Side-chain choices for a minibinder against DNA-3-methyladenine glycosylase I

How does a small protein match a surface where nonpolar patches lie among both acidic and basic side chains? That is the problem this site on DNA-3-methyladenine glycosylase I, from Pseudomonadota, poses for an 87-residue minibinder. Nothing here is measured: all structures and effects on binding are computed predictions.

Target sequence: MIAFETIESAAIERLGGEAELQAALVRPEPPESLAMIGDDRYLSVMCRRIFRAGLTHRLVDARWPAFEVAFDDFDLARVAALTDDDLKRLATDESLIRHRRKIFAVRDNAQAMQAIVDEFGSFGFWLAEWPEEEIVDLWAELKKRFMQLGGNSGPAFLRMAGKDTFLLTDWVVQALSEWNAYSGKTHTRSAHADIQALFNTWHGQSGLPYCQISQILAFSID

Starting binder: EPKDWENLSDEEKEQYKALYEEARALKKAGVSKAELKAKIKEAHKKYGFSDESIEAMLARQKAPAKLRKRLGNSGGDDDDEIDSDSN

This is the structural model for those sequences.
């Protein structure tokens, strides 16, 4: 198996130096930071990710202040209590994004998040305690519990929230293949387990967070 | 000004670290789920629950604009392209 140092060196060369690489890397939030952020903030970020899928991010981001108002700052209990009639009205509100299924997902995901809060005390603590060397299991749990978090949406939500995770973007998948580290399916649970083990090995070699390992892969190829 | 992790003083950061470790210790000790939940809620109230803005949170997770397309990551990395990810 290729040593991560080789992949990192290629990324450094391609970006023009170590300083250029460091400037490009994101940093995950420490677990105490994740645990202190309120449930309402995670619900807002989750829903924002869901609306971004299939749309331009600029459109969604421009409308998000209106979403905060319309959904009562994403207060978990209030959003979870919205009725179907409330949601039908919100789905026709021109100040929002008129997508009925995604509007209904906001209420349904508030209810799913409330269930996590009831069991674990807070959504942030639940995220913070999930081991990053098993992050693909959290991807699956998000898909199971929440509406509209399948595919890359769950992992993208985690990246937006600051939970350390790698991503399987087209560039990352291409890099895995070009380095002869992994080829094949990338969407099955068995593929995720194989890829997780590969990232765990590179994490052990480099000491780098998983988000940076996937970024460096993306930067390492032409 | 909304509080977030980067705006906390070193002392405030140590207080949040202590709170987090206390909650973990209670979980390991096997206290009831109700007791753990109550402790977490008390800690949030005691230390001023974060009103961190979503924009500050998202900004910390962005790469430089010239590299975002290659990363394909969240947080509005390519604001003008339709997100190709399917839900």
């Amino acid at each position: 198996m290729i040593a991560f140092e080789t992949i990192e060196s290629a990324a450094i060369e391609r970006l023009g130096g170590e300083a250029e690489l460091q400037a490009a890397l994101v940093r995950p939030e420490p677990p105490e930071s994740l645990a202190m952020i309120g449930d309402d903030r995670y619900l807002s970020v989750m829903c924002r990710r869901i609306f971004r899928a299939g749309l331009t991010h600029r459109l969604v981001d421009a409308r998000w202040p209106a979403f905060e108002v319309a959904f009562d700052d994403f207060d978990l209990a209030r959003v979870a209590a919205l009725t179907d009639d409330d949601l039908k009205r919100l789905a026709t509100d021109e100040s929002l994004i008129r997508h009925r299924r995604k509007i209904f997902a906001v209420r349904d995901n508030a209810q799913a998040m409330q269930a996590i809060v009831d069991e674990f005390g807070s959504f942030g603590f639940w995220l913070a305690e999930w081991p990053e060397e098993e992050i693909v299991d959290l991807w699956a749990e998000l898909k199971k519990r929440f509406m509209q978090l399948g595919g890359n949406s769950g992992p993208a939500f985690l990246r937006m929230a600051g939970k350390d995770t790698f991503l399987l973007t087209d560039w990352v998948v291409q890099a895995l293949s070009e380095w002869n580290a992994y080829s094949g399916k990338t969407h099955t649970r068995s593929a995720h387990a194989d890829i997780q083990a590969l990232f765990n090995t590179w994490h052990g070699q480099s000491g780098l967070p998983y988000c940076q390992i996937s970024q460096i892969l993306a930067f390492s190829i032409d | 000004e909304p509080k977030d992790w980067e705006n906390l003083s070193d002392e405030e950061k140590e207080q949040y670290k202590a709170l987090y470790e206390e909650a973990r210790a209670l979980k390991k000790a096997g206290v009831s789920k109700a007791e753990l939940k109550a402790k977490i809620k008390e800690a949030h109230k005691k230390y001023g629950f974060s009103d961190e803005s979503i924009e500050a949170m998202l900004a910390r997770q962005k790469a430089p604009a010239k590299l975002r397309k290659r990363l394909g990551n969240s947080g509005g990395d390519d604001d003008d392209e339709i997100d190709s990810d399917s839900n």

Substitutions are always in the binder. Each variant is made from, and compared with, the best design so far, called the reference.

1. Problem: Arg60Trp replaces an arginine in helix 3 that forms a salt bridge with target Glu29. Does the variant show enhanced predicted affinity over the reference? Solution: No, diminished. No reliable pose emerges, so the new contacts are unknown. A bulky, neutral ring cannot preserve the charge pair, which probably explains the loss.

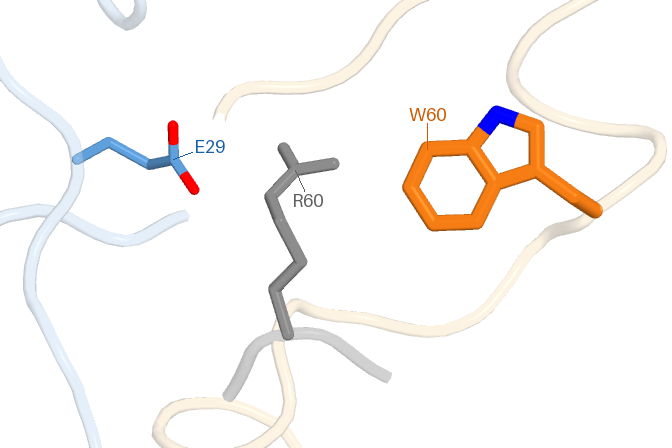
Arg60Trp overlaid on the reference pose near target Glu29, with the old side chain gray, the new one orange and target residues blue. These views use one predicted model apiece and draw its polar contacts as dashes; the text counts only contacts that most of the models share.

2. Problem: Arg24Asp changes a helix 1 arginine that lies against target Glu129 and pairs with its charge. Is this predicted to be an improvement? Solution: No, a step backward. The binder cannot be placed with confidence, but aspartate would plausibly turn attraction to Glu129 into repulsion.

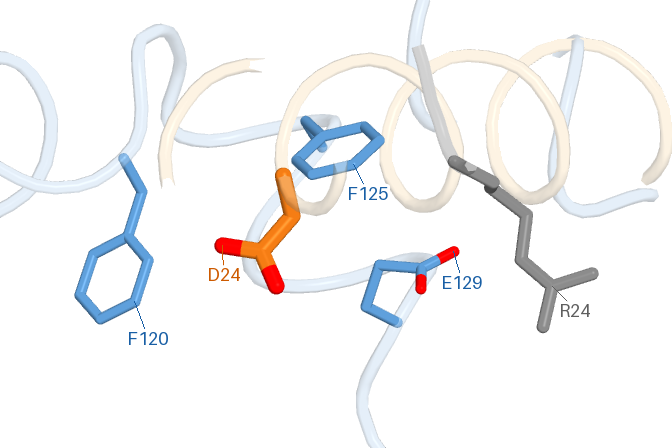
Arg24Asp overlaid near target Phe120, Phe125 and Glu129.

3. Problem: Phe49Met alters a loop residue touching target Ile37 and Gly38. Gln61Glu alters a helix 3 residue that hydrogen-bonds to the backbone of target Arg27 and touches Met160 and Gly162. Is the pair harmful or helpful to modelled binding? Solution: Harmful, apparently, and the pose is uncertain. Methionine lacks the flat ring, and glutamate cannot donate the amide's hydrogen bond. Either change, or both, could be responsible.

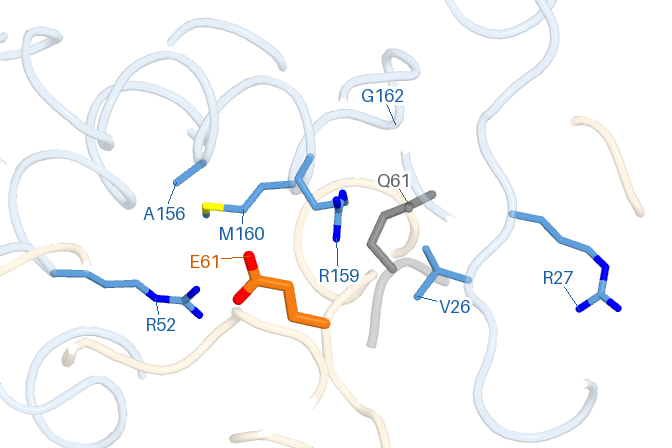
Gln61Glu overlaid near target Arg27, Arg159, Met160 and Gly162.

4. Problem: Tyr20Asn removes a helix 1 ring that nestles among target Pro31, Glu32, Ala35, Phe125 and Ala128 and hydrogen-bonds to Glu129. Is the variant expected to bind less or more avidly? Solution: Less avidly. Its placement is unresolved, but asparagine is probably too small and polar to fill this largely nonpolar patch.

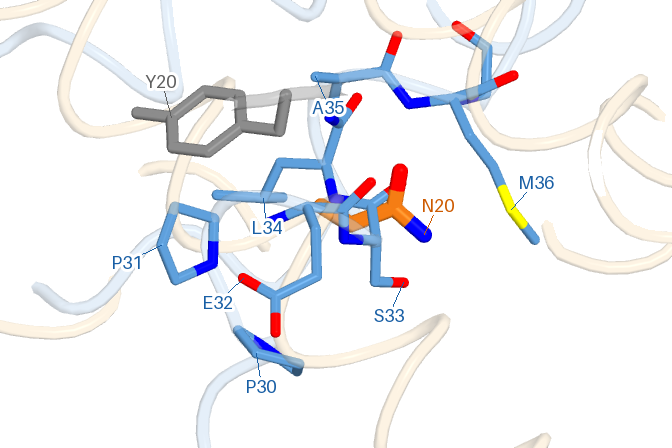
Tyr20Asn overlaid near target Pro31, Glu32 and Ala35.

5. Problem: Ile54Gln and Arg60Trp both change helix 3, where isoleucine touches target Arg41, Ser44 and Val45, and arginine pairs with target Glu29. Is predicted affinity enhanced? Solution: No, diminished, with no dependable pose. Glutamine may suit the isoleucine's surroundings poorly, but Arg60Trp is unfavorable alone, so the effect at position 54 remains unknown.

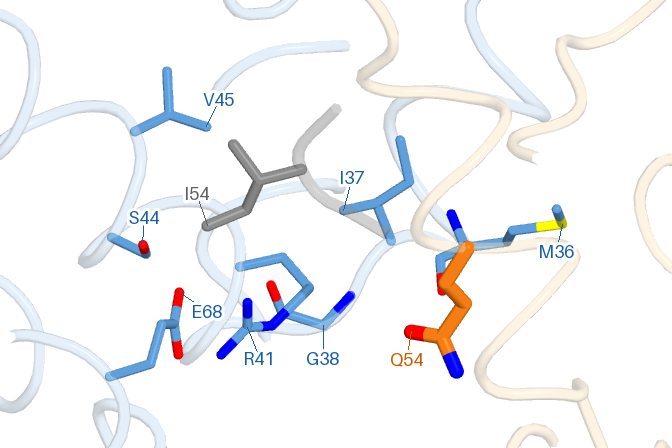
Ile54Gln overlaid near target Arg41, Ser44 and Val45.

6. Problem: Asn73Phe replaces a loop residue, just past helix 4, that only grazes target Arg159. Is an improvement predicted? Solution: Yes, a large one, and this variant becomes the reference. The ring rests against target Asn152, Ala156, Leu167 and Thr169, while some distant contacts shift. The added packing may help, although removing asparagine could also matter by changing the loop's preferred shape.

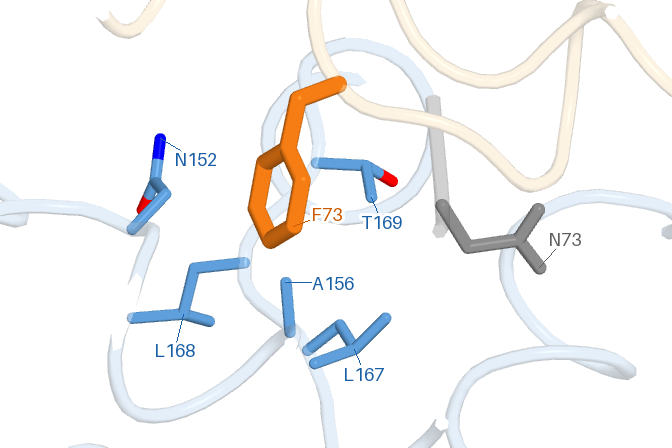
Asn73Phe with target Asn152, Ala156, Leu167, Leu168 and Thr169.

7. Problem: Tyr16Lys changes a helix 1 residue touching target Met36, and Asp80Gly removes a tail salt bridge to target Arg58. Is the pair harmful or helpful in the prediction? Solution: Neither, apparently, so the reference stays. Lys16 still touches Met36, while Gly80 merely brushes target Thr56 and Arg58. The bridge may be dispensable, or offset by gains such as binder Lys27 pairing with target Glu129.

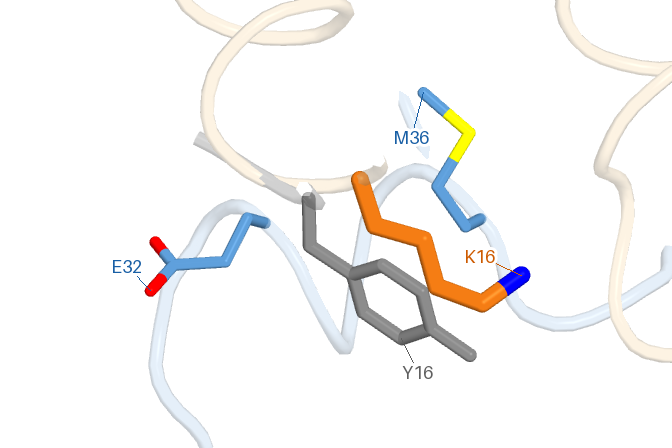
Tyr16Lys with target Glu32 and Met36.

8. Problem: Tyr16Arg, made alone, replaces the same ring against target Met36. Is the variant expected to bind less or more avidly? Solution: More avidly, and it becomes the reference. Arg16 keeps the Met36 contact, binder Ala43 joins it, and binder Asn87 engages target Gln148. These contacts do not clearly explain the gain. Positive charge near target Glu32 may help, but no salt bridge appears, and lysine brings no net benefit when paired with Asp80Gly.

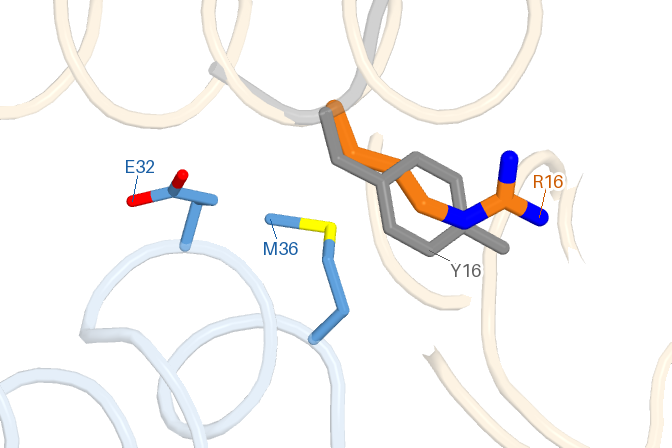
Tyr16Arg with target Glu32 and Met36.

9. Problem: Arg60Glu reverses the charge of the helix 3 residue paired with target Glu29. Does computed affinity rise above that of the reference? Solution: No, it is greatly diminished. No trustworthy pose is found, but the two acids would likely repel. Together with the tryptophan result, this suggests that position 60 needs its positive charge.

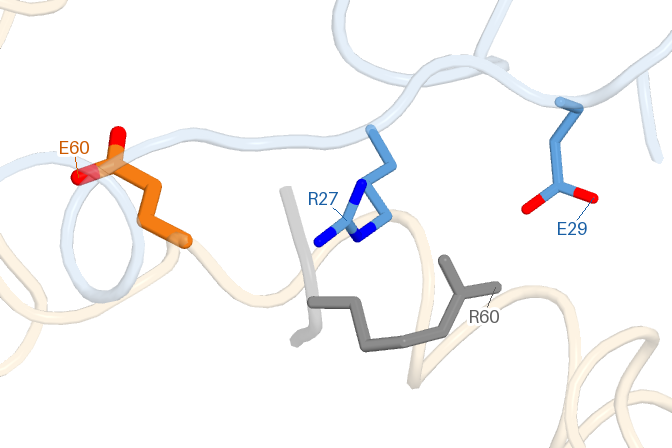
Arg60Glu overlaid near target Arg27 and Glu29.

10. Problem: Asn87Asp changes the C-terminal residue, which hydrogen-bonds to target Ser153 and the Gln148 backbone. Is it predicted to improve on the reference? Solution: No, the two are roughly equal. Asp87 keeps the Ser153 bond but lets go of Gln148, suggesting that this contact at the chain's end contributes little.

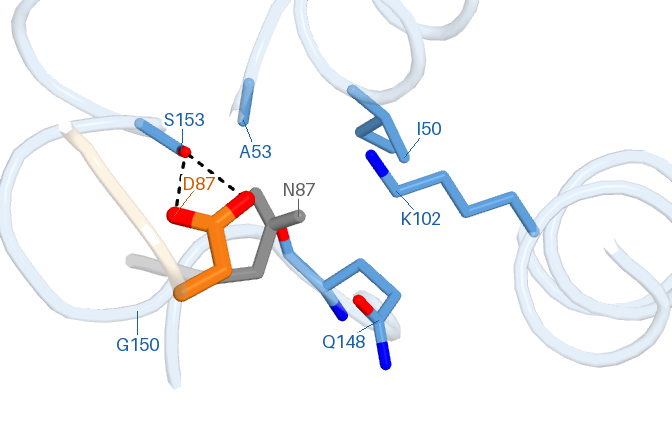
Asn87Asp with target Lys102, Gln148 and Ser153.

11. Problem: His44Gln alters a helix 2 residue that hydrogen-bonds to the backbone of target Ala35 and touches Met36. Asp51Lys reverses a helix 3 charge that pairs with target Arg41 but lies near target Asp40. Is the combination harmful or helpful to predicted binding? Solution: Helpful, apparently, and both substitutions enter the reference. Gln44 keeps the old contacts and adds a hydrogen bond to the backbone of target Ile37. Lys51 lies against target Arg41 and Glu68 and forms a salt bridge with target Asp73. Better hydrogen bonding and better charge matching are both plausible, and their shares cannot be separated.

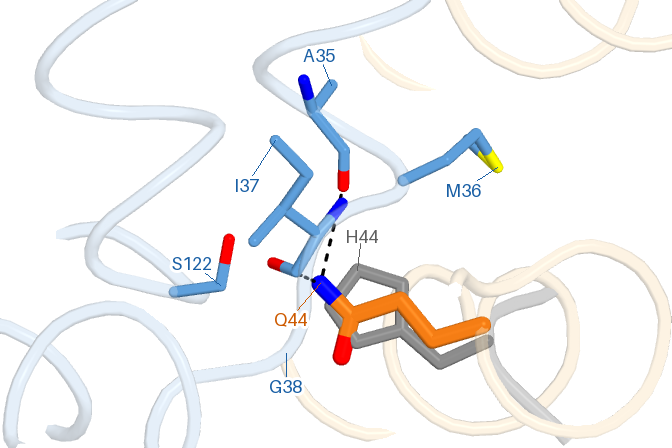
His44Gln with target Ala35, Met36 and Ile37.

12. Problem: Tyr20Trp enlarges the helix 1 ring that sits among target Pro31, Glu32, Ala35, Phe125 and Ala128 and hydrogen-bonds to Glu129. Should we expect it to bind less or more avidly? Solution: About equally avidly, by prediction. Tryptophan covers the same patch and touches Glu129 without the hydrogen bond. Given the asparagine result, aromatic bulk seems to matter more than the hydroxyl.

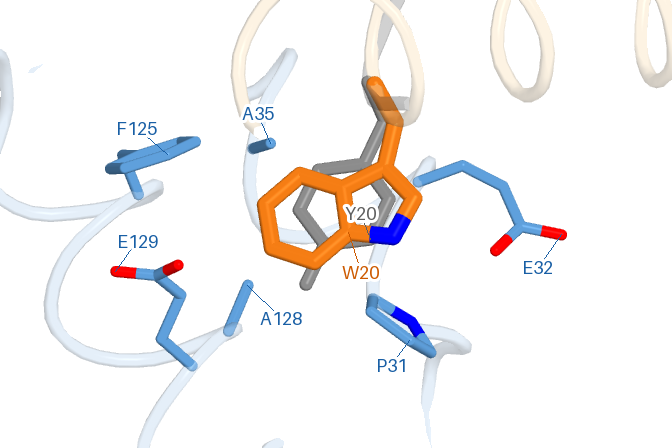
Tyr20Trp with target Pro31, Ala35, Phe125 and Glu129.

13. Problem: Asp83Arg replaces a tail residue that pairs with target Arg49, touches Arg52 and Ala53, and hydrogen-bonds to His57 and, backbone to backbone, to Gly54 and Leu55. Is predicted affinity enhanced? Solution: No, comparable. Arg83 has no lasting target contact, and binder Phe73 loses some packing. The contacts do not explain this tolerance; perhaps the tail is mobile and its polar bonds are worth little in water.

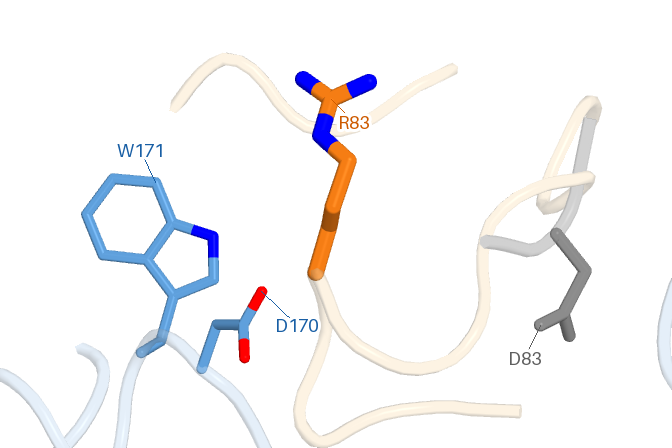
Asp83Arg with target Asp170 and Trp171.

14. Problem: Phe73Thr removes the loop ring lying against target Asn152, Leu167, Leu168 and Thr169. Is the variant predicted to be an improvement? Solution: No, roughly equal, so phenylalanine stays. Thr73 makes no persistent contact with the target. Ring packing alone therefore seems insufficient to explain the gain from Asn73Phe. Losing asparagine may be what counts, or the substitutions adopted since may make the ring unnecessary.

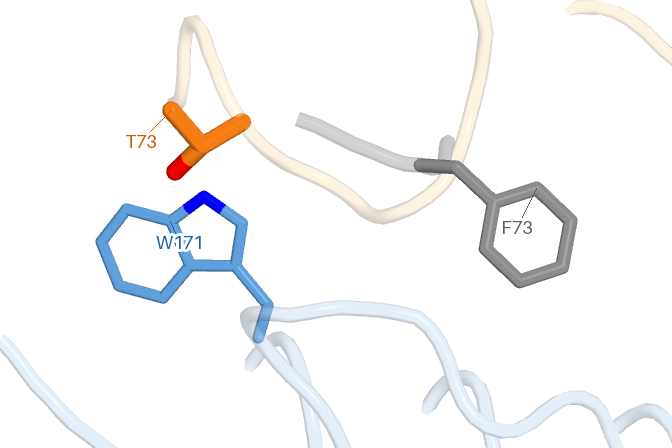
Phe73Thr with target Trp171.

15. Problem: Leu67Val shortens a helix 4 side chain touching target Leu15 and Phe219. Is it harmful or helpful to computed binding? Solution: Neither, apparently. Valine retains Phe219 but no longer reaches Leu15, while binder Pro64 gains contact with target Ala23 and binder Asn87 loses its hydrogen bonds. A smaller nonpolar group seems adequate here.

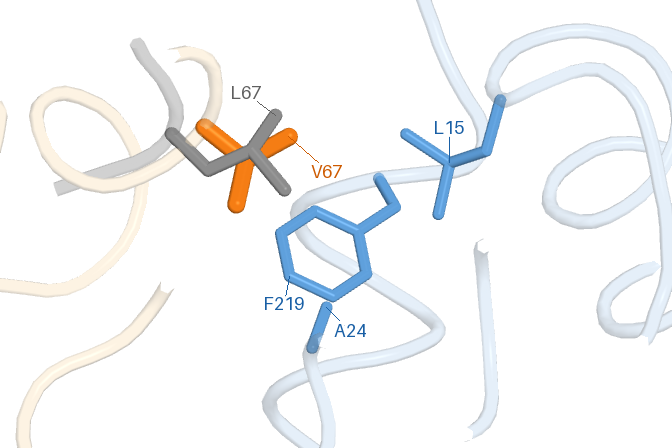
Leu67Val with target Leu15, Ala24 and Phe219.

16. Problem: Leu26Ala trims a helix 1 residue with no regular target contact. Arg70Glu replaces a helix 4 arginine that touches target Trp171, Ala218 and Phe219 and hydrogen-bonds to the Ala218 and Ile221 backbones. Is the variant predicted to bind less or more avidly? Solution: About equally avidly. Neither new residue holds onto the target, and the pose shifts. Binder Leu67 and Leu71 lose packing, while binder Ile40 and Phe49 reach target Ser122 and Ser33, respectively. The rearrangement may compensate for the losses along helix 4.

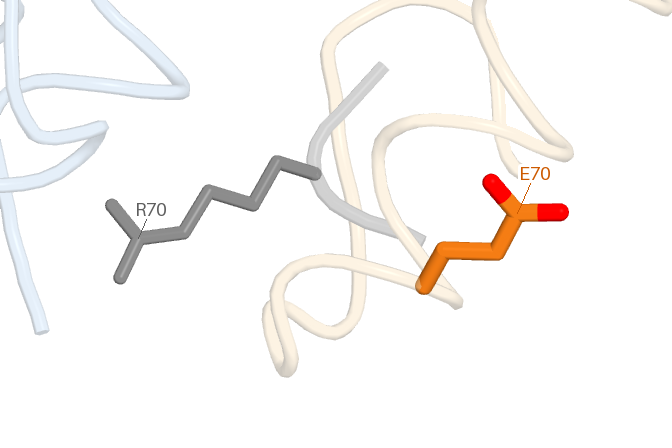
Arg70Glu, with no target residue close enough to be drawn.

The best design overall is variant 11, which carries Tyr16Arg, His44Gln, Asp51Lys and Asn73Phe. It is predicted to bind far better than the start, with a confidently modelled interface.

Final binder: EPKDWENLSDEEKEQRKALYEEARALKKAGVSKAELKAKIKEAQKKYGFSKESIEAMLARQKAPAKLRKRLGFSGGDDDDEIDSDSN

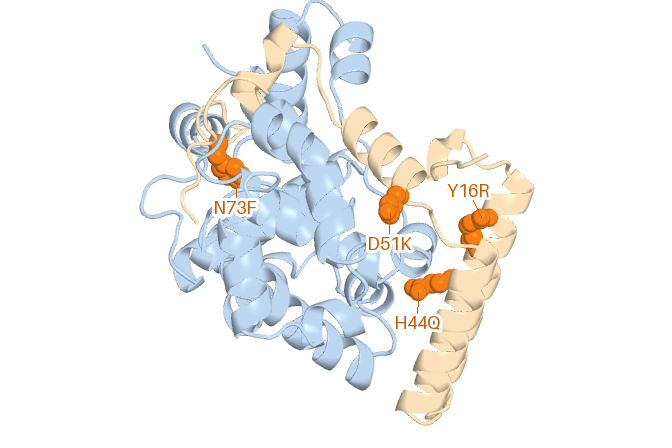
The final complex, with the target pale blue, the binder pale orange and side chains that differ from the start as orange spheres.

What does this target want from a binder? The predictions favor a large aromatic side chain at binder position 20, against the patch around target Pro31 and Phe125, and arginines at 24 and 60, facing target Glu129 and Glu29. They also favor arginine at 16 beside target Met36, and glutamine at 44 together with lysine at 51, which reach the target's backbone and Asp73, respectively. At 73, phenylalanine is strongly preferred to asparagine, although threonine serves about as well in the final design.

The predictions argue against a small polar residue at 20, an acid at 24 or 60, tryptophan at 60, and the combination of Phe49Met with Gln61Glu. Binder positions 67, 70, 80, 83 and 87 tolerate the substitutions tried, even where their modelled contacts look extensive. The interface appears to rest mainly on the first three helices, so their aromatic packing and charge pairs are the features to preserve.